# Shaping an antibody against a DUF4102 domain-containing protein

The target was a DUF4102 domain-containing protein from Mesorhizobium sp., and the sequence used may be just one domain of it. The binding site lay along a helix, taking in a neighbouring strand and nearby loops.

Target sequence: MAHGESAVKITKRTVDAVKANGTDFYVFDSELIGFGIRVRSTGAMSYIVRYRAGSGRSAPVKRVTIAKVGKVTPDQARDVADITRVAEIRGGRLS

The binder was an antibody Fv, which started as: VH: EVQLVESGGGLVQPGGSLRLSCAASGFDFTPSLDHWVRQAPGKGLEWVASIIPLTGRRYYADSVKGRFTISADTSKNTAYLQMNSLRAEDTAVYYCARFYSSSRRQLKFLYWGQGTLVTVSS VL: DIQMTQSPSSLSASVGDRVTITCRASQSIDNWLAWYQQKPGKAPKLLIYSASTLQSGVPSRFSGSRSGTDFTLTISSLQPEDFATYYCQQNFAAPPTFGQGTKVEIK

In silico complex, binder last:
Amino acid sequence: MAHGESAVKITKRTVDAVKANGTDFYVFDSELIGFGIRVRSTGAMSYIVRYRAGSGRSAPVKRVTIAKVGKVTPDQARDVADITRVAEIRGGRLS
Amino acid sequence: EVQLVESGGGLVQPGGSLRLSCAASGFDFTPSLDHWVRQAPGKGLEWVASIIPLTGRRYYADSVKGRFTISADTSKNTAYLQMNSLRAEDTAVYYCARFYSSSRRQLKFLYWGQGTLVTVSS
Amino acid sequence: DIQMTQSPSSLSASVGDRVTITCRASQSIDNWLAWYQQKPGKAPKLLIYSASTLQSGVPSRFSGSRSGTDFTLTISSLQPEDFATYYCQQNFAAPPTFGQGTKVEIK
């Protein structure tokens, strides 16, 4: 991912440092494009992966929930997100 | 000692159904993927279906979509393949396999069972 | 799905020969490729993962390499127990997919 202001390597320390702020927001991973944490206004956190469902820029963007934070490590969630992203864009085309 | 054991294979007529099980023991982690892979007599390996146990998302080969259903019961450490509307071309040894990654983008362990034979014949 | 194109489909070789099997991915899969050996009536056995890393217990005569989307399995000096069918498999994405296989036969 090209560096953005919100991109950070998601680690246990990163996850532990996330604070709910009364709104829904995302923290995106700097190592795997589309992988991130969805933080609900309630403070509930889940790992997610965002991707285009198909090839080309006109394909819809989708988000898949991987697991609740705490159920798996950040590395496990990233690995599952990577597999999910490629499988969901049908045969693993990374254009 | 980690182990995968397939069961449920047998002889069935075309149009019939079978349910395969893949019981795992000795694993202390949730796999990234559970797979079913088949091999027709004298032929190569053909992927059949996968499930990501963590998310429940399922993927199927075109040849089995609509007829086969993969599932997993993590509390029993078992994956299943429900096979309906069986055809002669489904005749194969069916292997289950588990994949997990212990680090980002690096395969570390892939485990296979010994297979269970499914024969679809009139 | 990522297609894995394996070549040759079969080869004949003598004990002591250097054997090379190639596998091409239909897209980039980084180094997420495994090589398996399968003998008749047996489940596949993992030889190499991450393109070039030998699985524990696999003899050092087996090696793997990558150049872009092209992957190579090499057996530096073929032994009698190496006559088998070999498969590549990508583990970059679900669903995992296999090459068509290469049968290594006694000349």
């Amino acid at each position: 991912m090209a560096h953005g202001e919100s991109a950070v390597k998601i680690t246990k320390r990163t996850v532990d440092a996330v604070k709910a702020n009364g709104t829904d927001f995302y923290v995106f991973d700097s190592e795997l494009i589309g992988f991130g944490i969805r933080v609900r206004s309630t403070g509930a956190m889940s790992y997610i992966v965002r991707y285009r469902a198909g090839s080309g820029r006109s394909a819809p963007v989708k988000r898949v929930t991987i697991a609740k934070v705490g159920k798996v490590t950040p590395d496990q969630a990233r690995d599952v997100a990577d597999i999910t992203r490629v499988a969901e864009i049908r045969g693993g085309r990374l254009s | 000692e980690v182990q995968l054991v397939e069961s449920g294979g047998g002889l069935v007529q075309p149009g019939g159904s079978l349910r395969l099980s893949c019981a795992a023991s000795g694993f202390d982690f949730t796999p990234s993927l559970d797979h079913w892979v088949r091999q027709a007599p004298g032929k190569g390996l053909e992927w059949v279906a996968s499930i990501i146990p963590l998310t429940g998302r399922r993927y199927y080969a075109d040849s089995v979509k609509g007829r086969f259903t993969i599932s997993a019961d993590t509390s029993k450490n078992t994956a299943y393949l429900q096979m309906n509307s069986l055809r002669a071309e489904d005749t194969a040894v069916y292997y289950c396999a588990r994949f997990y990654s212990s680090s980002r983008r690096q395969l570390k362990f892939l485990y296979w069972g010994q297979g269970t034979l499914v024969t679809v014949s009139s | 799905d990522i297609q894995m194109t394996q070549s040759p489909s079969s080869l004949s070789a003598s004990v002591g020969d250097r054997v090379t099997i190639t596998c091409r991915a239909s897209q980039s899969i980084d180094n997420w490729l495994a090589w398996y050996q399968q003998k008749p009536g047996k489940a596949p056995k993992l030889l190499i993962y991450s393109a070039s890393t030998l699985q524990s217990g696999v003899p050092s005569r087996f090696s793997g390499s990558r150049s872009g989307t092209d992957f190579t399995l090499t057996i530096s000096s073929l032994q009698p127990e190496d006559f088998a069918t070999y498969y590549c498999q990508q583990n970059f994405a679900a669903p995992p997919t296999f090459g068509q296989g290469t049968k290594v036969e006694i000349k």

Binder residues carry H: or L: for the heavy or light chain and are numbered sequentially along each; target residues have no prefix. All structures were modelled, so every effect on binding is a prediction, not a measurement.

At the start, CDR-H2 covered a hydrophobic patch that included V64, I66, V72 and V80, while H:R57 and H:Y59 made polar contacts with E88. H:L33 and H:F99 rested against I83 on the helix.

## CDR-L1 and the heavy-chain loops along the helix

The first candidate was L:W32Y, at a CDR-L1 tryptophan with no lasting target contact. Following this replacement, predicted binding was enhanced, and the candidate became the baseline, the best design so far and the one on which the next was built. The tyrosine made no lasting contact either, but the binder shifted. H:Y59 reached G92 and R93, and H:S101 moved its packing from D79 to I83. The smaller ring may have helped indirectly, by letting the Fv settle differently.

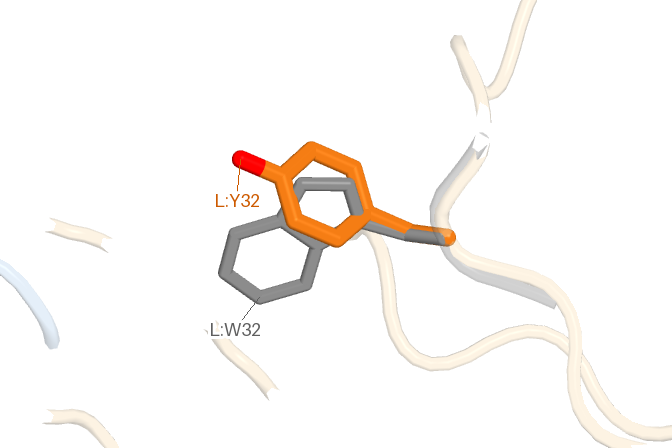
L:W32Y, with the old binder laid onto the new pose, the old side chain gray and the new one orange; target residues, blue in close-ups, were too distant to draw. Here and below, any dashes link polar atoms that lie close in one sampled model; the text counts only contacts that most of the models share.

Next came H:S32K/H:I52L. The CDR-H1 serine had only grazed I83, whereas the CDR-H2 isoleucine had sat against I83 and T84. Judged against the baseline, this candidate's predicted hold was far looser, and it was dropped. No reliable pose emerged to show new contacts. A long, charged lysine near I83 or a differently branched leucine could each have spoiled the fit.

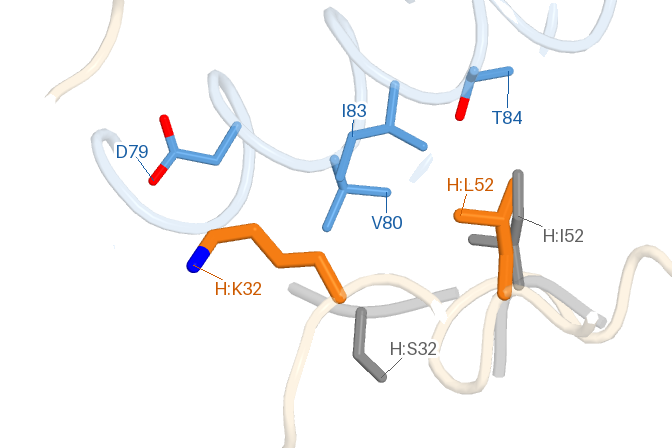
H:S32K/H:I52L, with target residues D79, V80, I83 and T84.

H:I52L/H:R58N paired the same leucine with replacement of an arginine whose backbone hydrogen-bonded to the backbone of S95. Modelled binding was far worse than the baseline's, again without a trustworthy pose. The shared H:I52L was the natural suspect, suggesting that isoleucine's shape suited I83 and T84, although it was never tested alone.

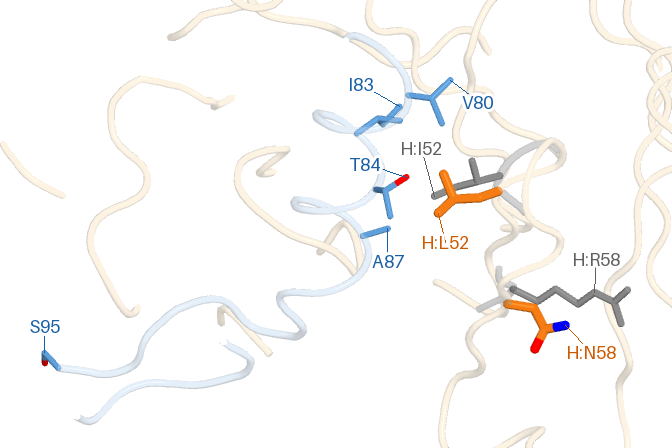
H:I52L/H:R58N, with target residues V80, I83, T84, A87 and S95.

H:D28V replaced a CDR-H1 aspartate that had no persistent target contact. It was flagged for a large predicted affinity loss and discarded. The binder could not be placed with confidence, and the contacts offered no explanation. Perhaps the aspartate supported the loop's conformation in a way that a branched, uncharged side chain could not.

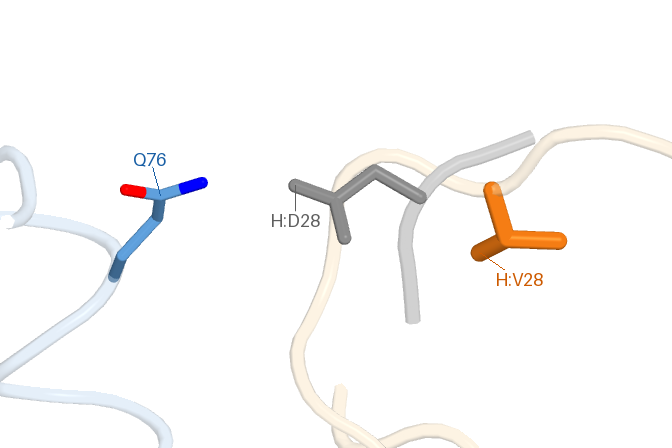
H:D28V, with target residue Q76.

## CDR-H1 and the third loops

In H:P31T/H:S102G, the CDR-H1 proline had lain against Q76 and D79, and the CDR-H3 serine had brushed D79. The predicted effect was stronger binding, and both replacements were kept. The threonine touched Q76 and V80, while the glycine had no steady partner. H:Y59 lost G92, and H:S103 lost a backbone hydrogen bond to D79. Threonine, with both a hydroxyl and a methyl group, may have suited the boundary between polar Q76 and nonpolar V80, but the glycine could also have contributed.

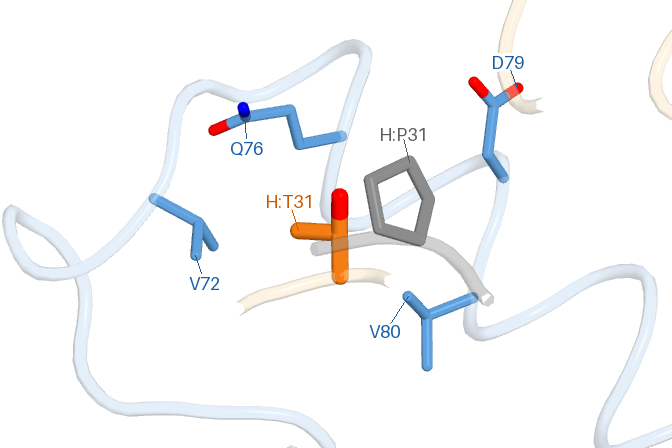
H:P31T, with target residues V72, Q76, D79 and V80.

H:T31I/L:F92L changed that threonine, along with a CDR-L3 phenylalanine that lightly touched V86. Following these replacements, computed binding was reduced, so the baseline stood. The isoleucine still met Q76 and V80, and the leucine still skimmed V86. The contacts therefore did not reveal whether the missing hydroxyl or the missing ring mattered.

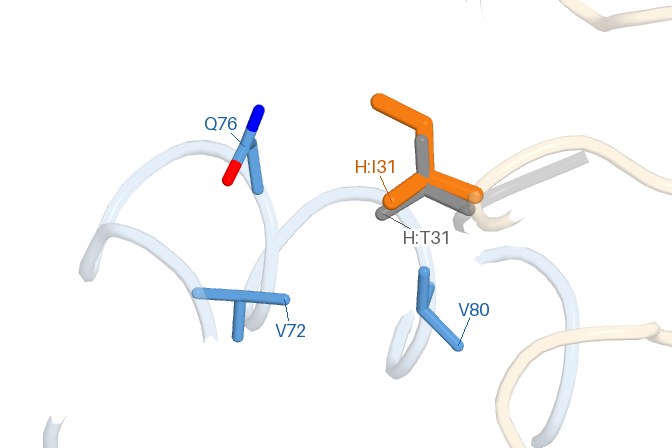
H:T31I, with target residues V72, Q76 and V80.

H:L33M/H:R105G replaced a CDR-H1 leucine resting on I83 and a CDR-H3 arginine resting on D82. Against the baseline, the predicted hold was firmer, and both were carried forward. The methionine stayed on I83, the glycine's backbone hydrogen-bonded to D82, and H:S101 gained a hydrogen bond to D82 as well. Removing the long side chain may have let the loop approach the aspartate, or flexible methionine may have fitted I83 better.

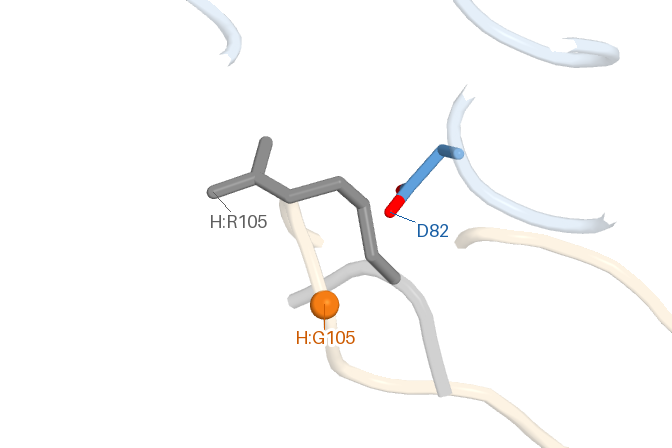
H:R105G, with target residue D82 and the old binder laid onto the new pose.

## CDR-L3 at the end of the helix

L:A94V enlarged an alanine that had made only glancing contact with R90, G91 and G92. Predicted binding was on par with the baseline's, and the replacement was not kept. The valine settled against A87, which apparently was not enough to matter.

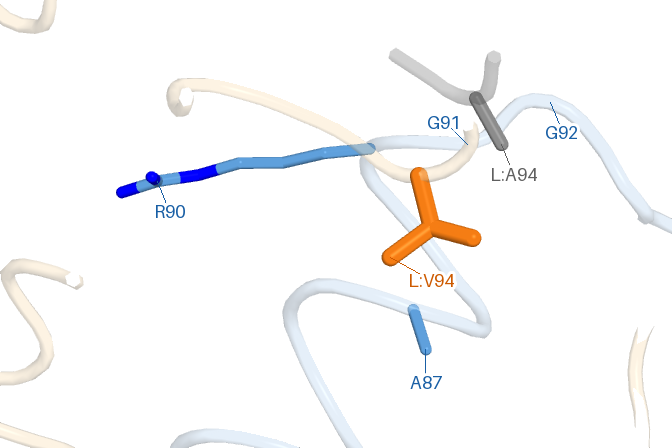
L:A94V, with target residues A87, R90, G91 and G92.

L:N91H/L:A94V/L:P95L combined that valine with replacements of an asparagine that grazed V86 and a proline with no stable contact. The set was flagged for a predicted affinity gain and became the baseline. The pose shifted, and L:V94 now nestled among the target's I83, V86, A87 and L94. L:L95 lay against R90, while L:H91 had no steady contact.

Elsewhere, H:F99 and H:K108 reached the target's L94 and H:T55 reached V64, whereas H:S101 lost its bond to D82 and L:F92 left R90. Since valine alone had made little difference, the gain probably needed one or both neighbours. Removing the proline, for instance, may have freed the loop to seat the valine in a hydrophobic cluster.

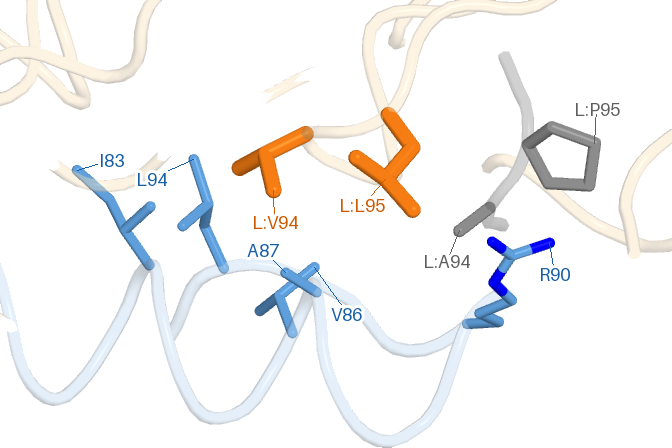
L:A94V/L:P95L, with target residues I83, V86, A87, R90 and L94 and the old binder laid onto the new pose.

## The target's terminal loop and the strand

L:D30S/L:F92Y altered a CDR-L1 aspartate salt-bridged to R93 and the phenylalanine, which now lay along G91, G92 and R93. Binding was expected to be neither stronger nor weaker, and the baseline was retained. The salt bridge vanished, the tyrosine only brushed V86, and H:F99 lost the target's L94. The contacts did not explain why these losses cost so little.

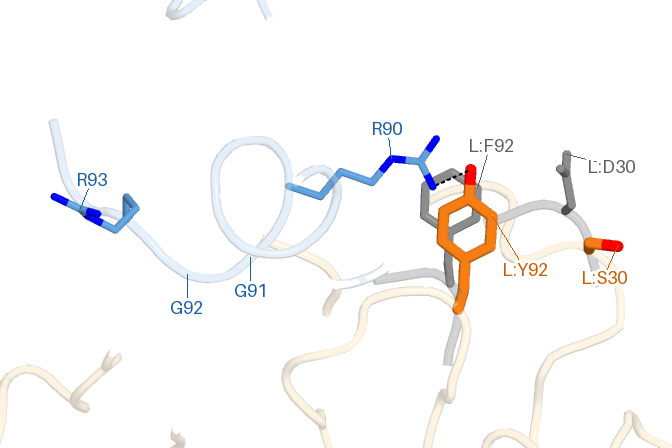
L:D30S/L:F92Y, with target residues R90, G91, G92 and R93.

In H:D28T/H:T55V, the aspartate had by now been just touching Q76, and the CDR-H2 threonine had covered V64 and I66 on the strand. Following this pair, predicted binding was greatly reduced, and neither was kept. The binder moved, leaving H:T28 without a steady contact and H:V55 on I66 and V80. H:I52 lost T84, H:L54 lost A67 and H:F99 lost I83, although H:R57 gained T84 and L:F92 regained R90. Given the result for H:D28V, losing the aspartate was the likelier cause.

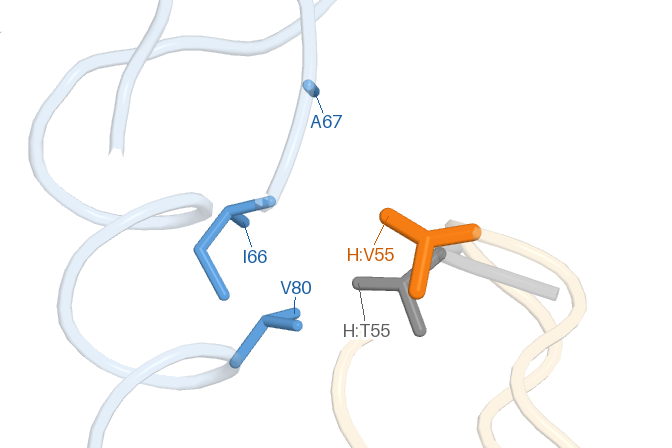
H:T55V, with target residues I66, A67 and V80 and the old binder laid onto the new pose.

H:K108Y/L:F92Y replaced the CDR-H3 lysine on the target's L94 and the phenylalanine spanning G91 to R93. Compared with the baseline, the modelled hold was looser. H:Y108 found no stable partner, and L:Y92 moved to R90. H:F99 lost L94 and H:T55 lost V64, while H:L54 picked up K71. Poorer packing around the terminal loop plausibly explained the loss, with either tyrosine potentially responsible.

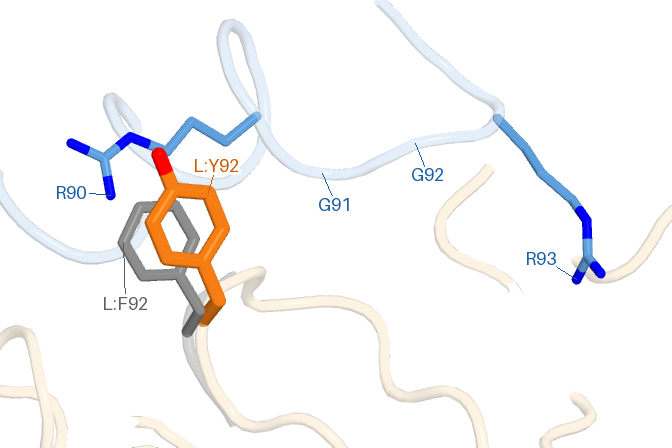
L:F92Y, with target residues R90, G91, G92 and R93.

H:T55V/H:R58T/H:R104G changed the threonine on V64 and I66, an arginine now without steady contact, and a CDR-H3 arginine that skimmed S95. Computed binding was about level with that of the baseline, which stayed in place. The similarly shaped valine kept V64 and I66, and the other new residues made no lasting contact. All three positions seemed tolerant, which strengthened the earlier case against H:D28T.

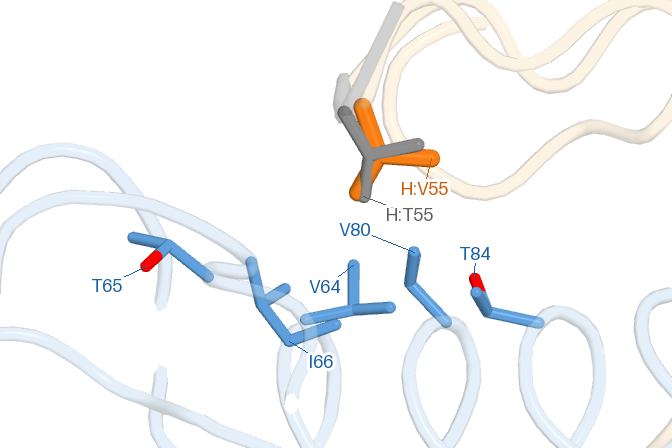
H:T55V, with target residues V64, T65, I66, V80 and T84.

H:R104G/L:F92Y again removed the arginine near S95, together with the phenylalanine along G91 to R93. It was flagged for a predicted affinity loss and set aside. Neither new residue held a contact, H:K108 left the target's L94, and the salt bridge from L:D30 to R93 broke. Because H:R104G had just been tolerated, suspicion fell on the tyrosine, whose hydroxyl may have fitted poorly against the loop.

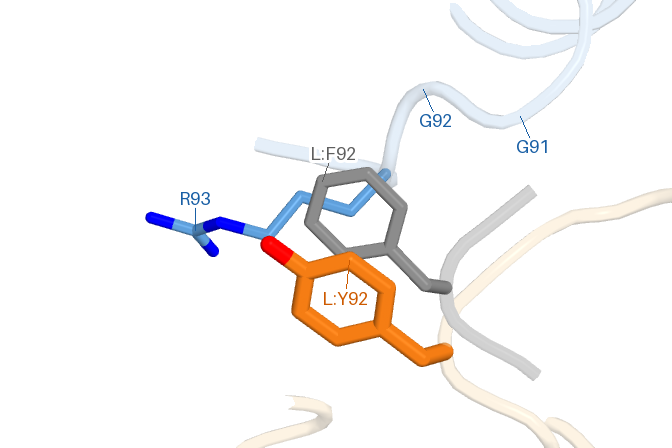
L:F92Y, with target residues G91, G92 and R93.

H:F99G/L:F92Y combined that tyrosine with removal of a CDR-H3 ring bridging the target's I83 and L94. The predicted effect was weaker binding. In a shifted pose, the glycine had no steady contact and the tyrosine sat on R90. H:I52 lost I83, H:T55 lost V64 and H:K108 lost L94, while H:R104 reached V86 and H:L107 reached I83. Removing the ring probably left a gap in the hydrophobic cluster, though its effect could not be separated from the tyrosine's.

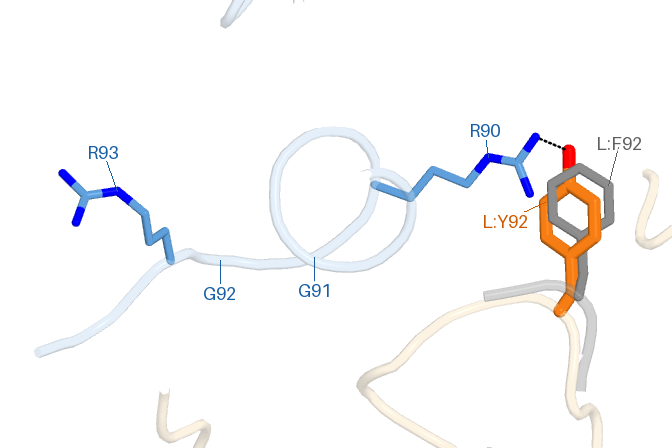
L:F92Y, with target residues R90, G91, G92 and R93.

## The whole interface

The best design carried H:P31T/H:L33M/H:S102G/H:R105G and L:W32Y/L:N91H/L:A94V/L:P95L. It was predicted to bind far better than the starting Fv, with a confidently modelled interface.

Its sequence was: VH: EVQLVESGGGLVQPGGSLRLSCAASGFDFTTSMDHWVRQAPGKGLEWVASIIPLTGRRYYADSVKGRFTISADTSKNTAYLQMNSLRAEDTAVYYCARFYSGSRGQLKFLYWGQGTLVTVSS VL: DIQMTQSPSSLSASVGDRVTITCRASQSIDNYLAWYQQKPGKAPKLLIYSASTLQSGVPSRFSGSRSGTDFTLTISSLQPEDFATYYCQQHFAVLPTFGQGTKVEIK

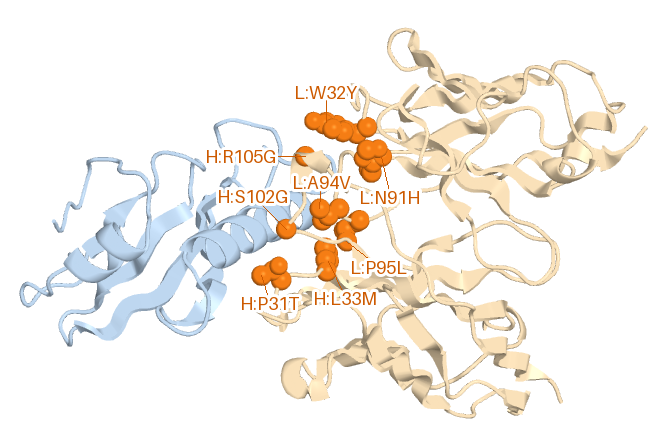
The final complex, with the target pale blue, the binder pale orange and side chains that differ from the start as orange spheres.

The predictions favored hydrophobic cover around the target's I83, supplied by H:M33, H:I52, H:F99 and L:V94, with the last two also reaching L94. Beside this core, they favored a small, partly polar H:T31 at Q76 and V80, aliphatic H:L54 over A67, V72 and V80, and threonine or valine at H:55 on the strand. H:R57 and H:Y59 supplied polar partners for E88. The terminal loop was best served by packing from L:F92, L:L95 and H:K108, with acidic L:D1 and L:D30 facing R90 and R93. Tyrosine was preferred to tryptophan at L:32, apparently indirectly.

The predictions argued against replacing H:D28 with valine or threonine, despite its minimal contact. On evidence from combined replacements only, they also discouraged leucine at H:52, glycine at H:99, tyrosine at H:108 and tyrosine at L:92, which appeared in one neutral candidate and otherwise only in poorer ones.